Engineer: The site on the addiction module toxin RelE, from Alphaproteobacteria, is largely a helical surface where charged and greasy side chains sit side by side. How does a nanobody cover the greasy ones without leaving buried charges unpaired?

The target is: MRVIWAPAALRDIDLIYTYVMAFNPDAAVHLAERLLVTGESLGELPERGRPISGDRRELLIVWPYIIRYRIDGDEVRIMRVRHGRRMPLP

The starting nanobody is: QLQLVESGGGLVQAGGSLRLSCTASGSAYTMGWFRQGPGKEREFVAYIDWDEGVTYYADSVKGRFTISRDNAKNTLYLQMNSLKSEDTAVYYCAAKKKLVLSPLVWGKGTRVTVSS

In silico complex, binder last:
Amino acid sequence: MRVIWAPAALRDIDLIYTYVMAFNPDAAVHLAERLLVTGESLGELPERGRPISGDRRELLIVWPYIIRYRIDGDEVRIMRVRHGRRMPLP
Amino acid sequence: QLQLVESGGGLVQAGGSLRLSCTASGSAYTMGWFRQGPGKEREFVAYIDWDEGVTYYADSVKGRFTISRDNAKNTLYLQMNSLKSEDTAVYYCAAKKKLVLSPLVWGKGTRVTVSS
Repeated sequence: MRVIWAPAALRDIDLIYTYVMAFNPDAAVHLAERLLVTGESLGELPERGRPISGDRRELLIVWPYIIRYRIDGDEVRIMRVRHGRRMPLP
Repeated sequence: QLQLVESGGGLVQAGGSLRLSCTASGSAYTMGWFRQGPGKEREFVAYIDWDEGVTYYADSVKGRFTISRDNAKNTLYLQMNSLKSEDTAVYYCAAKKKLVLSPLVWGKGTRVTVSS
């Protein structure tokens, strides 16, 4: 399936990266890479995340962050990246 | 090579205001402000995106500080109102030259002292 990142989801990752970069640059790079790679993996494994309502799903693999996405026809649309314990970001 | 120069720091009375500026040597994507108070770790202050001007603020400054940018001038601003002694810090501008996993570029900082 094709993976599409909403501008808000890319902005969420950028905010997370910017925040963490101030304290631990290596962790910031690793976290951003993990989020991007994990999001892209939904193209091959679109039902990997748990359903939450309608066509919406959440993937909890990159603790403490949640990837919120939708399956829409033959596309996976990544809508948001959220902090599981502190909502909203940061 | 992106370079950032902060200005506008100084001494101000509690309850007062200051406006910080950060001039970038070229176009930048994400821009933000951080600060480091005496004996403290550096902390996030404010963030502004590269596209729609979406902003985020630390809880400690929300409602008092306003981040903005003028992309035509490659300049980032921080309007600081209702200053408290706890806002005393060196304020750092940060920016990314590219969107994709670009490292942060840091300015040298500008000192803000709030006297009570």

Analyst: We can compare variants, numbering each chain sequentially and not by an antibody scheme. Every structure and binding effect here is a computational prediction, not a measurement.

Engineer: Take the starting design as the current lead. Does D49L leave binding unchanged?

Analyst: No, predicted binding goes down. Binder D49 lies against target R11 and forms a salt bridge with it. Leucine cannot pair with that charge, which may be why the variant has no reliable pose.

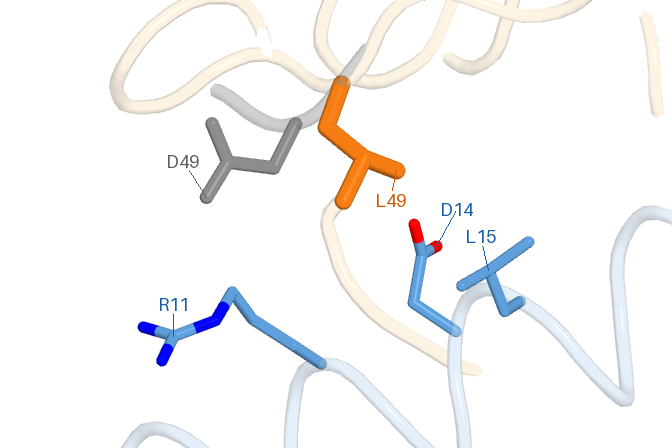
D49L is shown beside target R11, D14 and L15, with the old side chain gray, the new one orange and target residues blue. Here and below, any dashes link polar atoms that lie close in one sampled model; the discussion ignores those that don't recur across predictions.

Engineer: Does W50Y make the nanobody a weaker binder?

Analyst: Yes, weaker in the prediction. Binder W50 rests against target D14, while the tyrosine design cannot be placed with confidence. The smaller ring may cover that part of the helix less well.

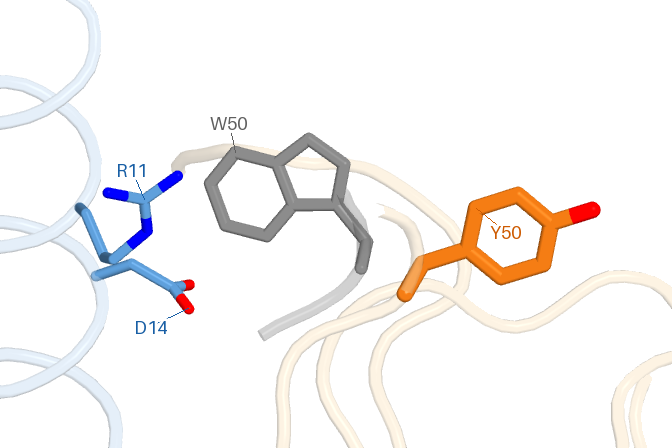
W50Y is shown with target R11 and D14.

Engineer: Is L104G worth synthesizing if my goal is tighter binding?

Analyst: No, it is expected to bind worse. Binder L104 sits on target T18 and M21. Glycine has no side chain to cover them, a plausible reason that the pose becomes uncertain.

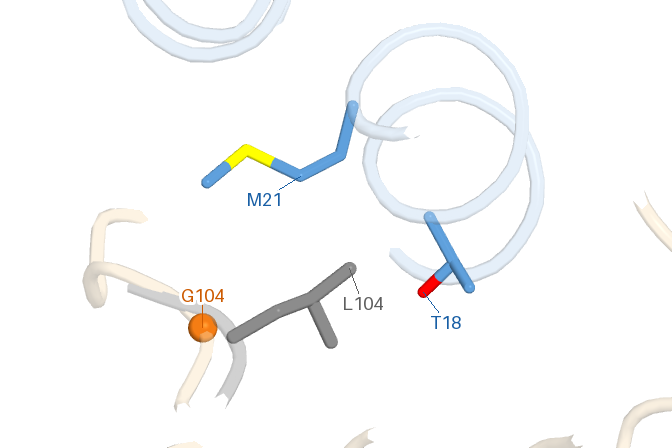
L104G is shown with target T18 and M21.

Engineer: Does W50D+L101F retain less affinity than the current lead?

Analyst: Yes, it is predicted to retain less. In the lead, W50 touches target D14, and L101 touches target A32, E33 and L36. Aspartate could repel D14, or phenylalanine could crowd its patch, but there is no dependable pose, and neither edit is isolated.

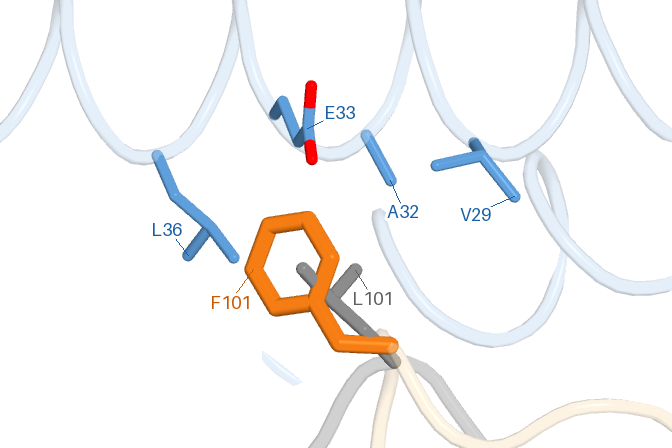
L101F is shown with target V29, A32, E33 and L36.

Engineer: Does L104T leave binding unchanged?

Analyst: No, computed binding drops sharply, and no clear pose emerges. Threonine is shorter and more polar than leucine, so it probably makes a poor cover for target T18 and M21. The contacts don't explain why it costs more than glycine.

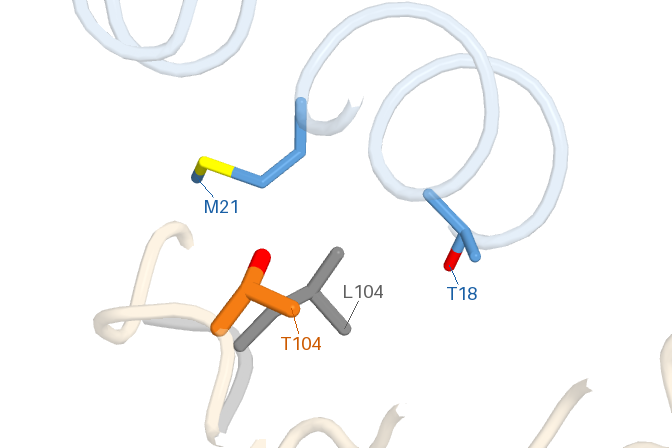
L104T is laid onto the earlier design's pose, beside target T18 and M21.

Engineer: Does T30H make this a weaker binder?

Analyst: Yes, it is modelled as weaker. Binder T30 touches target D14 and hydrogen bonds to it. The histidine design has no trustworthy placement, perhaps because a ring fits badly where a small hydroxyl reaches the carboxylate.

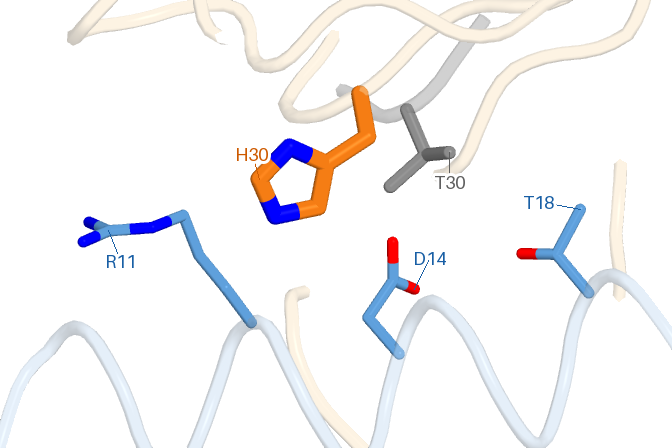
T30H is shown with target R11, D14 and T18.

Engineer: Is Y47H+L104M worth making for tighter binding?

Analyst: No, it is predicted to bind far worse. Binder Y47 spans target R11, D14, L15 and T18 and hydrogen bonds to D14, while L104 covers target T18 and M21. Histidine may lack tyrosine's reach, and methionine leucine's shape. The pose is unresolved, and either edit could be responsible.

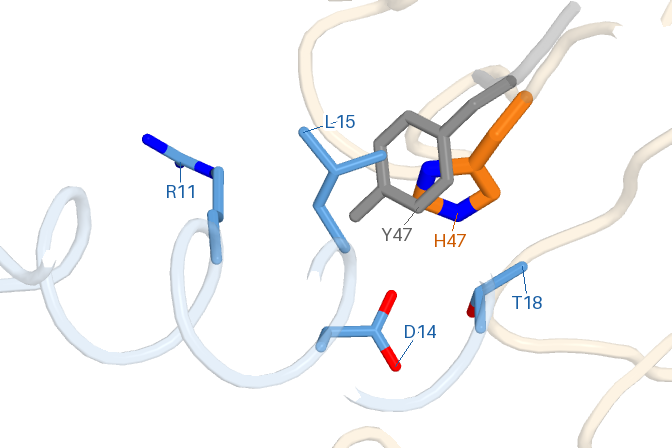
Y47H is shown with target R11, D14, L15 and T18.

Engineer: Does V54G+L104I retain less affinity than the current lead?

Analyst: Yes, much less by prediction, with no convincing pose. Glycine removes the side chain that leans on target R11, and isoleucine moves a branch toward the backbone beside target T18 and M21. Both could loosen the fit, but their effects can't be separated.

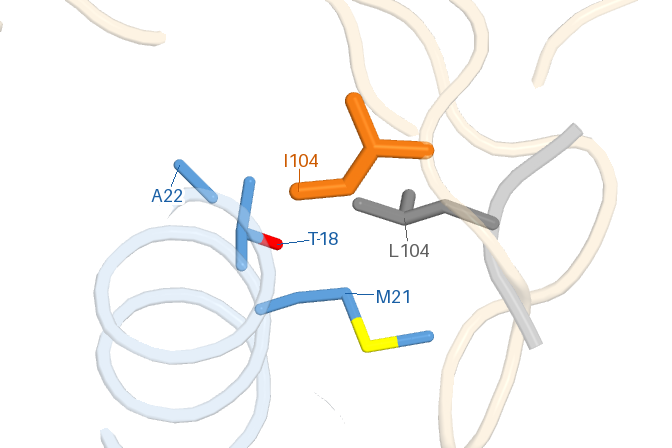
L104I is shown with target T18, M21 and A22.

Engineer: Does L99F leave binding unchanged?

Analyst: No, predicted binding goes up. Binder L99 only grazes target D14, whereas F99 lies against both L10 and D14, so the ring seems to fill space that leucine leaves open. Elsewhere, binder L101 trades target A32 for V29, binder L104 gains target A22, and binder F34 loses target T18. L99F is carried forward in the current lead.

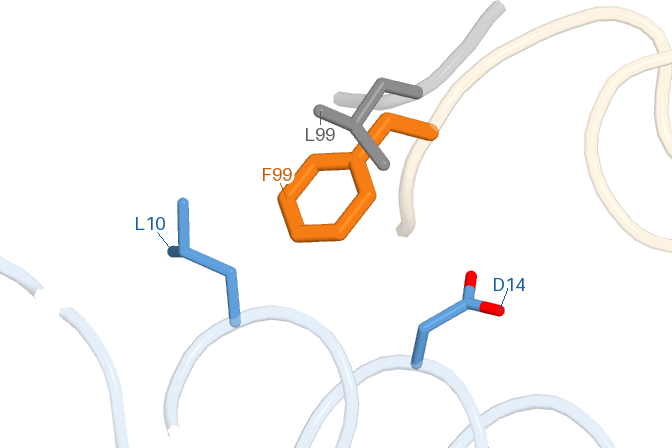
L99F is shown with target L10 and D14.

Engineer: Does T30S+F99I make that lead a weaker binder?

Analyst: Yes, far weaker as modelled, and its placement is uncertain. Serine keeps the hydroxyl that T30 offers target D14, while isoleucine gives up the ring on target L10 and D14. That makes F99I the chemical suspect, though this pair doesn't prove it.

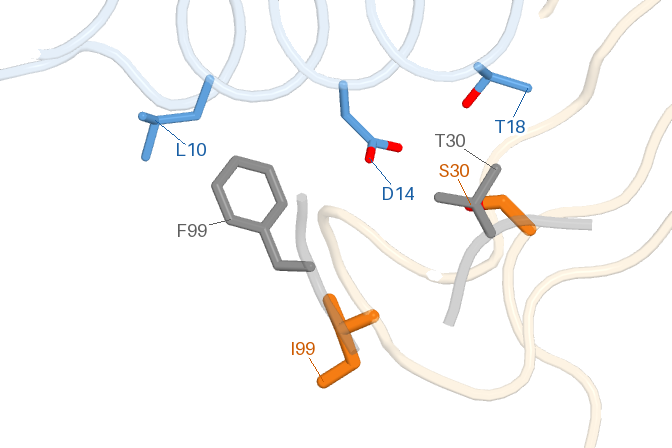
T30S+F99I is shown with target L10, D14 and T18.

Engineer: Is G53D+F99I worth synthesizing for tighter binding?

Analyst: No, expect much worse binding. Binder G53 has no consistent target contact, and the variant has no reliable pose. Losing the ring at 99 is common to both F99I designs, but replacing a flexible glycine could also strain its loop.

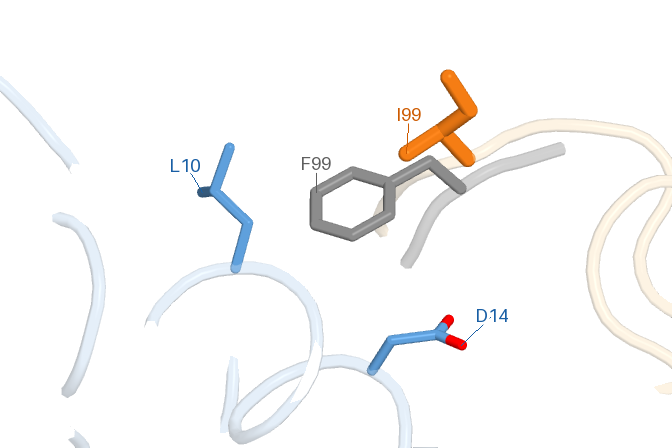
F99I is shown with target L10 and D14.

Engineer: Does T30K retain less affinity than the current lead?

Analyst: Yes, its computed affinity is far lower. Lysine might seem a natural partner for target D14, but binder K96 already pairs with that charge. Replacing T30's short hydrogen-bonding side chain with a long one probably crowds the site, though no firm pose confirms this.

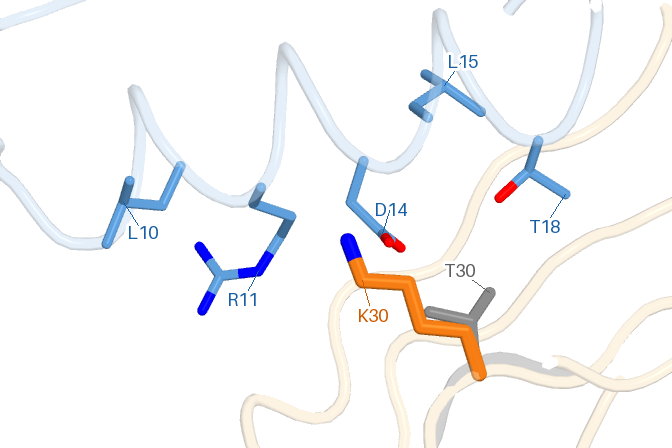
T30K is laid onto the earlier design's pose, beside target L10, R11, D14, L15 and T18.

Engineer: Does T30H+K96N leave binding unchanged?

Analyst: No, predicted binding falls steeply, with no settled pose. In the lead, T30 hydrogen bonds to target D14, and K96 forms a salt bridge to it while lying against target Y17. Short, neutral asparagine cannot keep that bridge, which may add to the cost seen earlier for T30H.

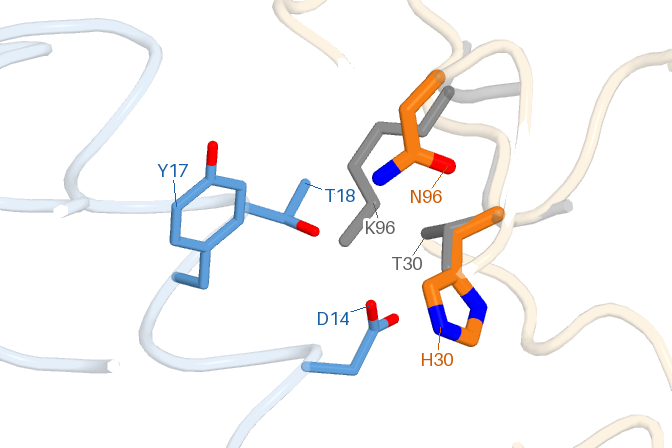
T30H+K96N is laid onto the earlier design's pose, beside target D14, Y17 and T18.

Engineer: Does V54Y make this a weaker binder?

Analyst: No, it is predicted to be a stronger one. Binder V54 touches only target R11. Tyrosine keeps that contact, reaches target L15 and hydrogen bonds to target D12, so a ring with a polar tip appears to suit this mixed surface. Binder V100 also gains a backbone hydrogen bond to target D14. V54Y joins L99F in the current lead.

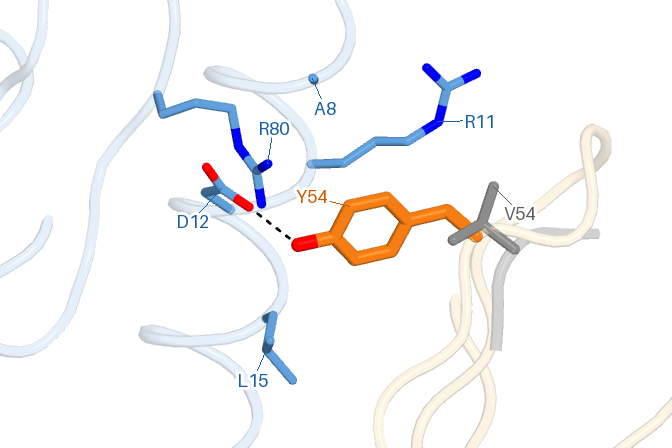
V54Y is shown with target A8, R11, D12, L15 and R80.

Engineer: Is F99P+L104A worth making if I want tighter binding?

Analyst: No, it is expected to bind far worse. In this lead, F99 covers target L10 and D14, and L104 covers target M21 and A22. Both replacements are smaller, and proline also constrains the backbone. Any of this might explain why the variant lacks a credible pose.

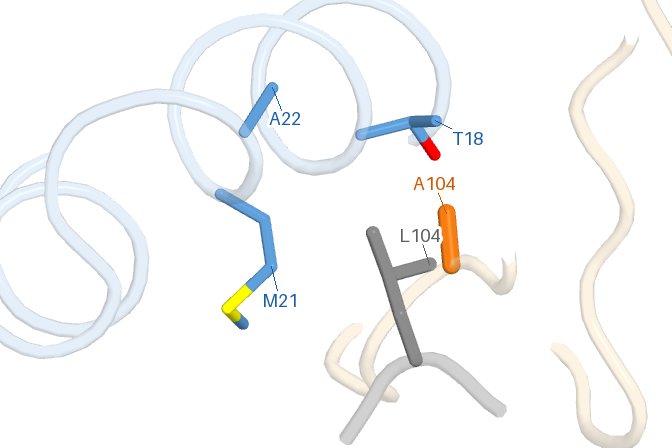
L104A is shown with target T18, M21 and A22.

Engineer: Does T30N+V100K retain less affinity than the current lead?

Analyst: Yes, far less in the prediction, and the nanobody sits differently. In the lead, T30 and the V100 backbone hydrogen bond to target D14, and V100 nestles against target I13, D14 and Y17. In the variant, N30 meets target F23, and K100 meets target L15 and Y19. The pair seems incompatible with the original fit, though neither edit can be singled out.

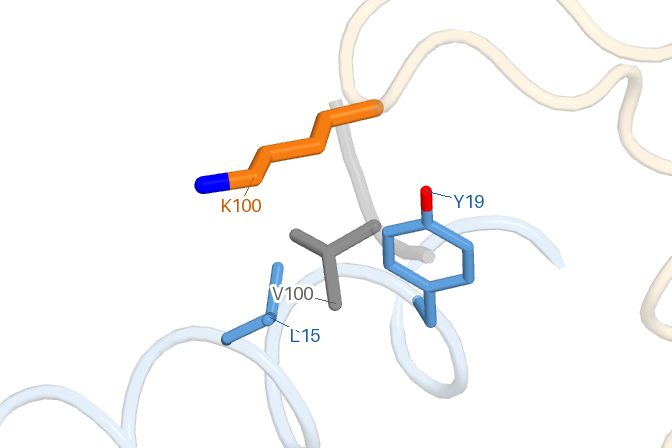
V100K is shown with target L15 and Y19, with the old binder laid onto the new pose.

Engineer: Does V100D leave binding unchanged?

Analyst: No, modelled binding goes down a long way. Binder D100 merely brushes target Y17, losing valine's contacts with target I13 and D14, including the backbone hydrogen bond. A carboxylate is probably unwelcome beside greasy I13 and acidic D14. Binder T30, L101 and L104 gain contacts with target D14, Y17 and T18 respectively, apparently without compensating.

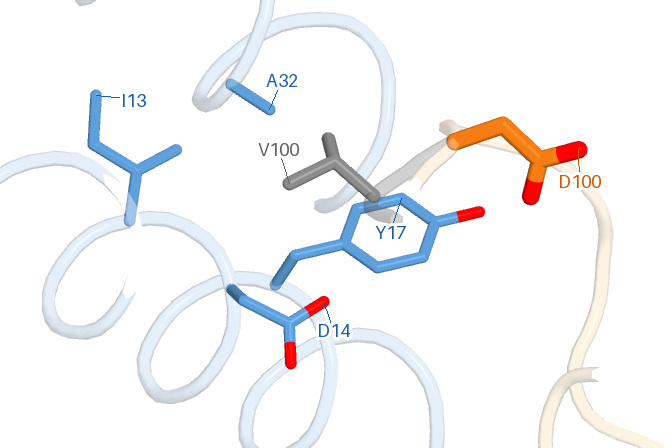
V100D is shown with target I13, D14, Y17 and A32.

Engineer: Does T30S+S102G make the nanobody a weaker binder?

Analyst: No, a stronger one by prediction. Binder S30 keeps the hydrogen bond to target D14, G102 keeps the backbone hydrogen bond to target Y17, and binder L104 regains target T18. Such similar contacts don't really explain the gain or show which edit supplies it. Both enter the current lead, and serine's success here adds to the suspicion of F99I in the earlier pair.

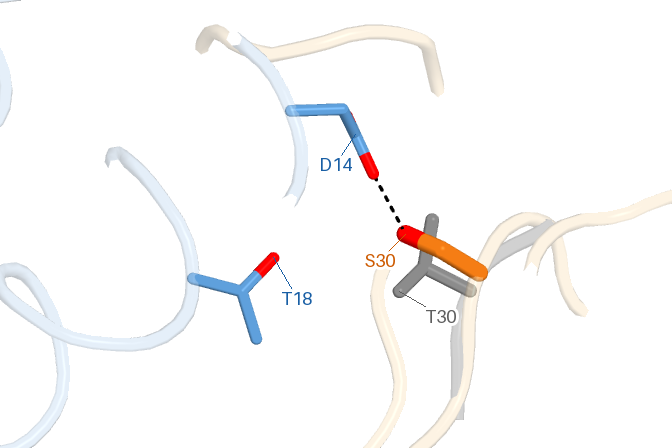
T30S is shown with target D14 and T18.

Engineer: Is Y54V worth synthesizing for tighter binding?

Analyst: No, it is predicted to bind much worse. Valine still touches target R11 but gives up target L15 and the hydrogen bond to D12, and binder V100 loses its packing against target D14. The reversal supports the idea that tyrosine's reach matters.

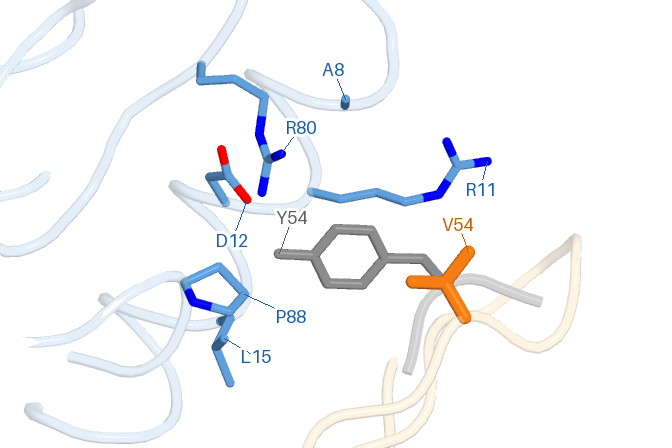
Y54V is shown with target A8, R11, D12, L15, R80 and P88.

Engineer: Which design ranks best overall?

Analyst: The one carrying T30S+V54Y+L99F+S102G. It is predicted to bind far better than the start, with a confidently modelled interface.

Its sequence is: QLQLVESGGGLVQAGGSLRLSCTASGSAYSMGWFRQGPGKEREFVAYIDWDEGYTYYADSVKGRFTISRDNAKNTLYLQMNSLKSEDTAVYYCAAKKKFVLGPLVWGKGTRVTVSS

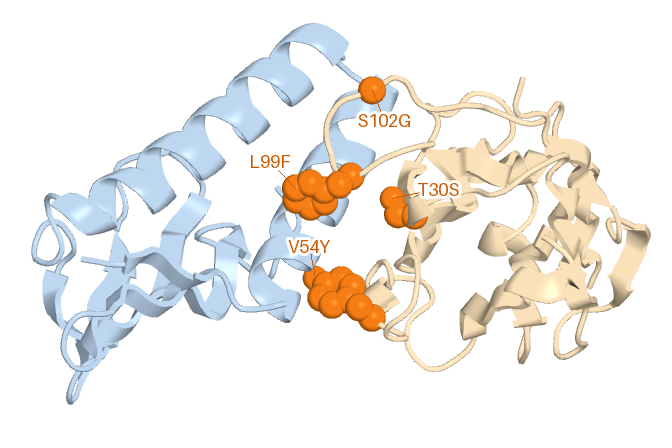
The whole final complex is shown with the target pale blue, the binder pale orange and the side chains that differ from the start as orange spheres.

Engineer: So what does this target want from a binder?

Analyst: The predictions favor surrounding target D14 with polar partners: a small hydroxyl at binder position 30, the Y47 hydroxyl, the K96 charge and the V100 backbone, with W50 packed alongside. Target R11 takes acidic partners, binder D49, D51 and E52, although only D49 is probed by an edit.

They also favor a broad nonpolar cover for the helix: phenylalanine at 99 over target L10, valine at 100 against target I13 and Y17, leucine at 104 across target T18, M21 and A22, and tyrosine at 54 reaching target L15 while bonding to D12. Position 102 bonds through its backbone, so glycine serves there.

They disfavor long or bulky side chains at 30, losing the acid at 49, a smaller ring at 50, an acid at 100, and shrinking 54 or 104.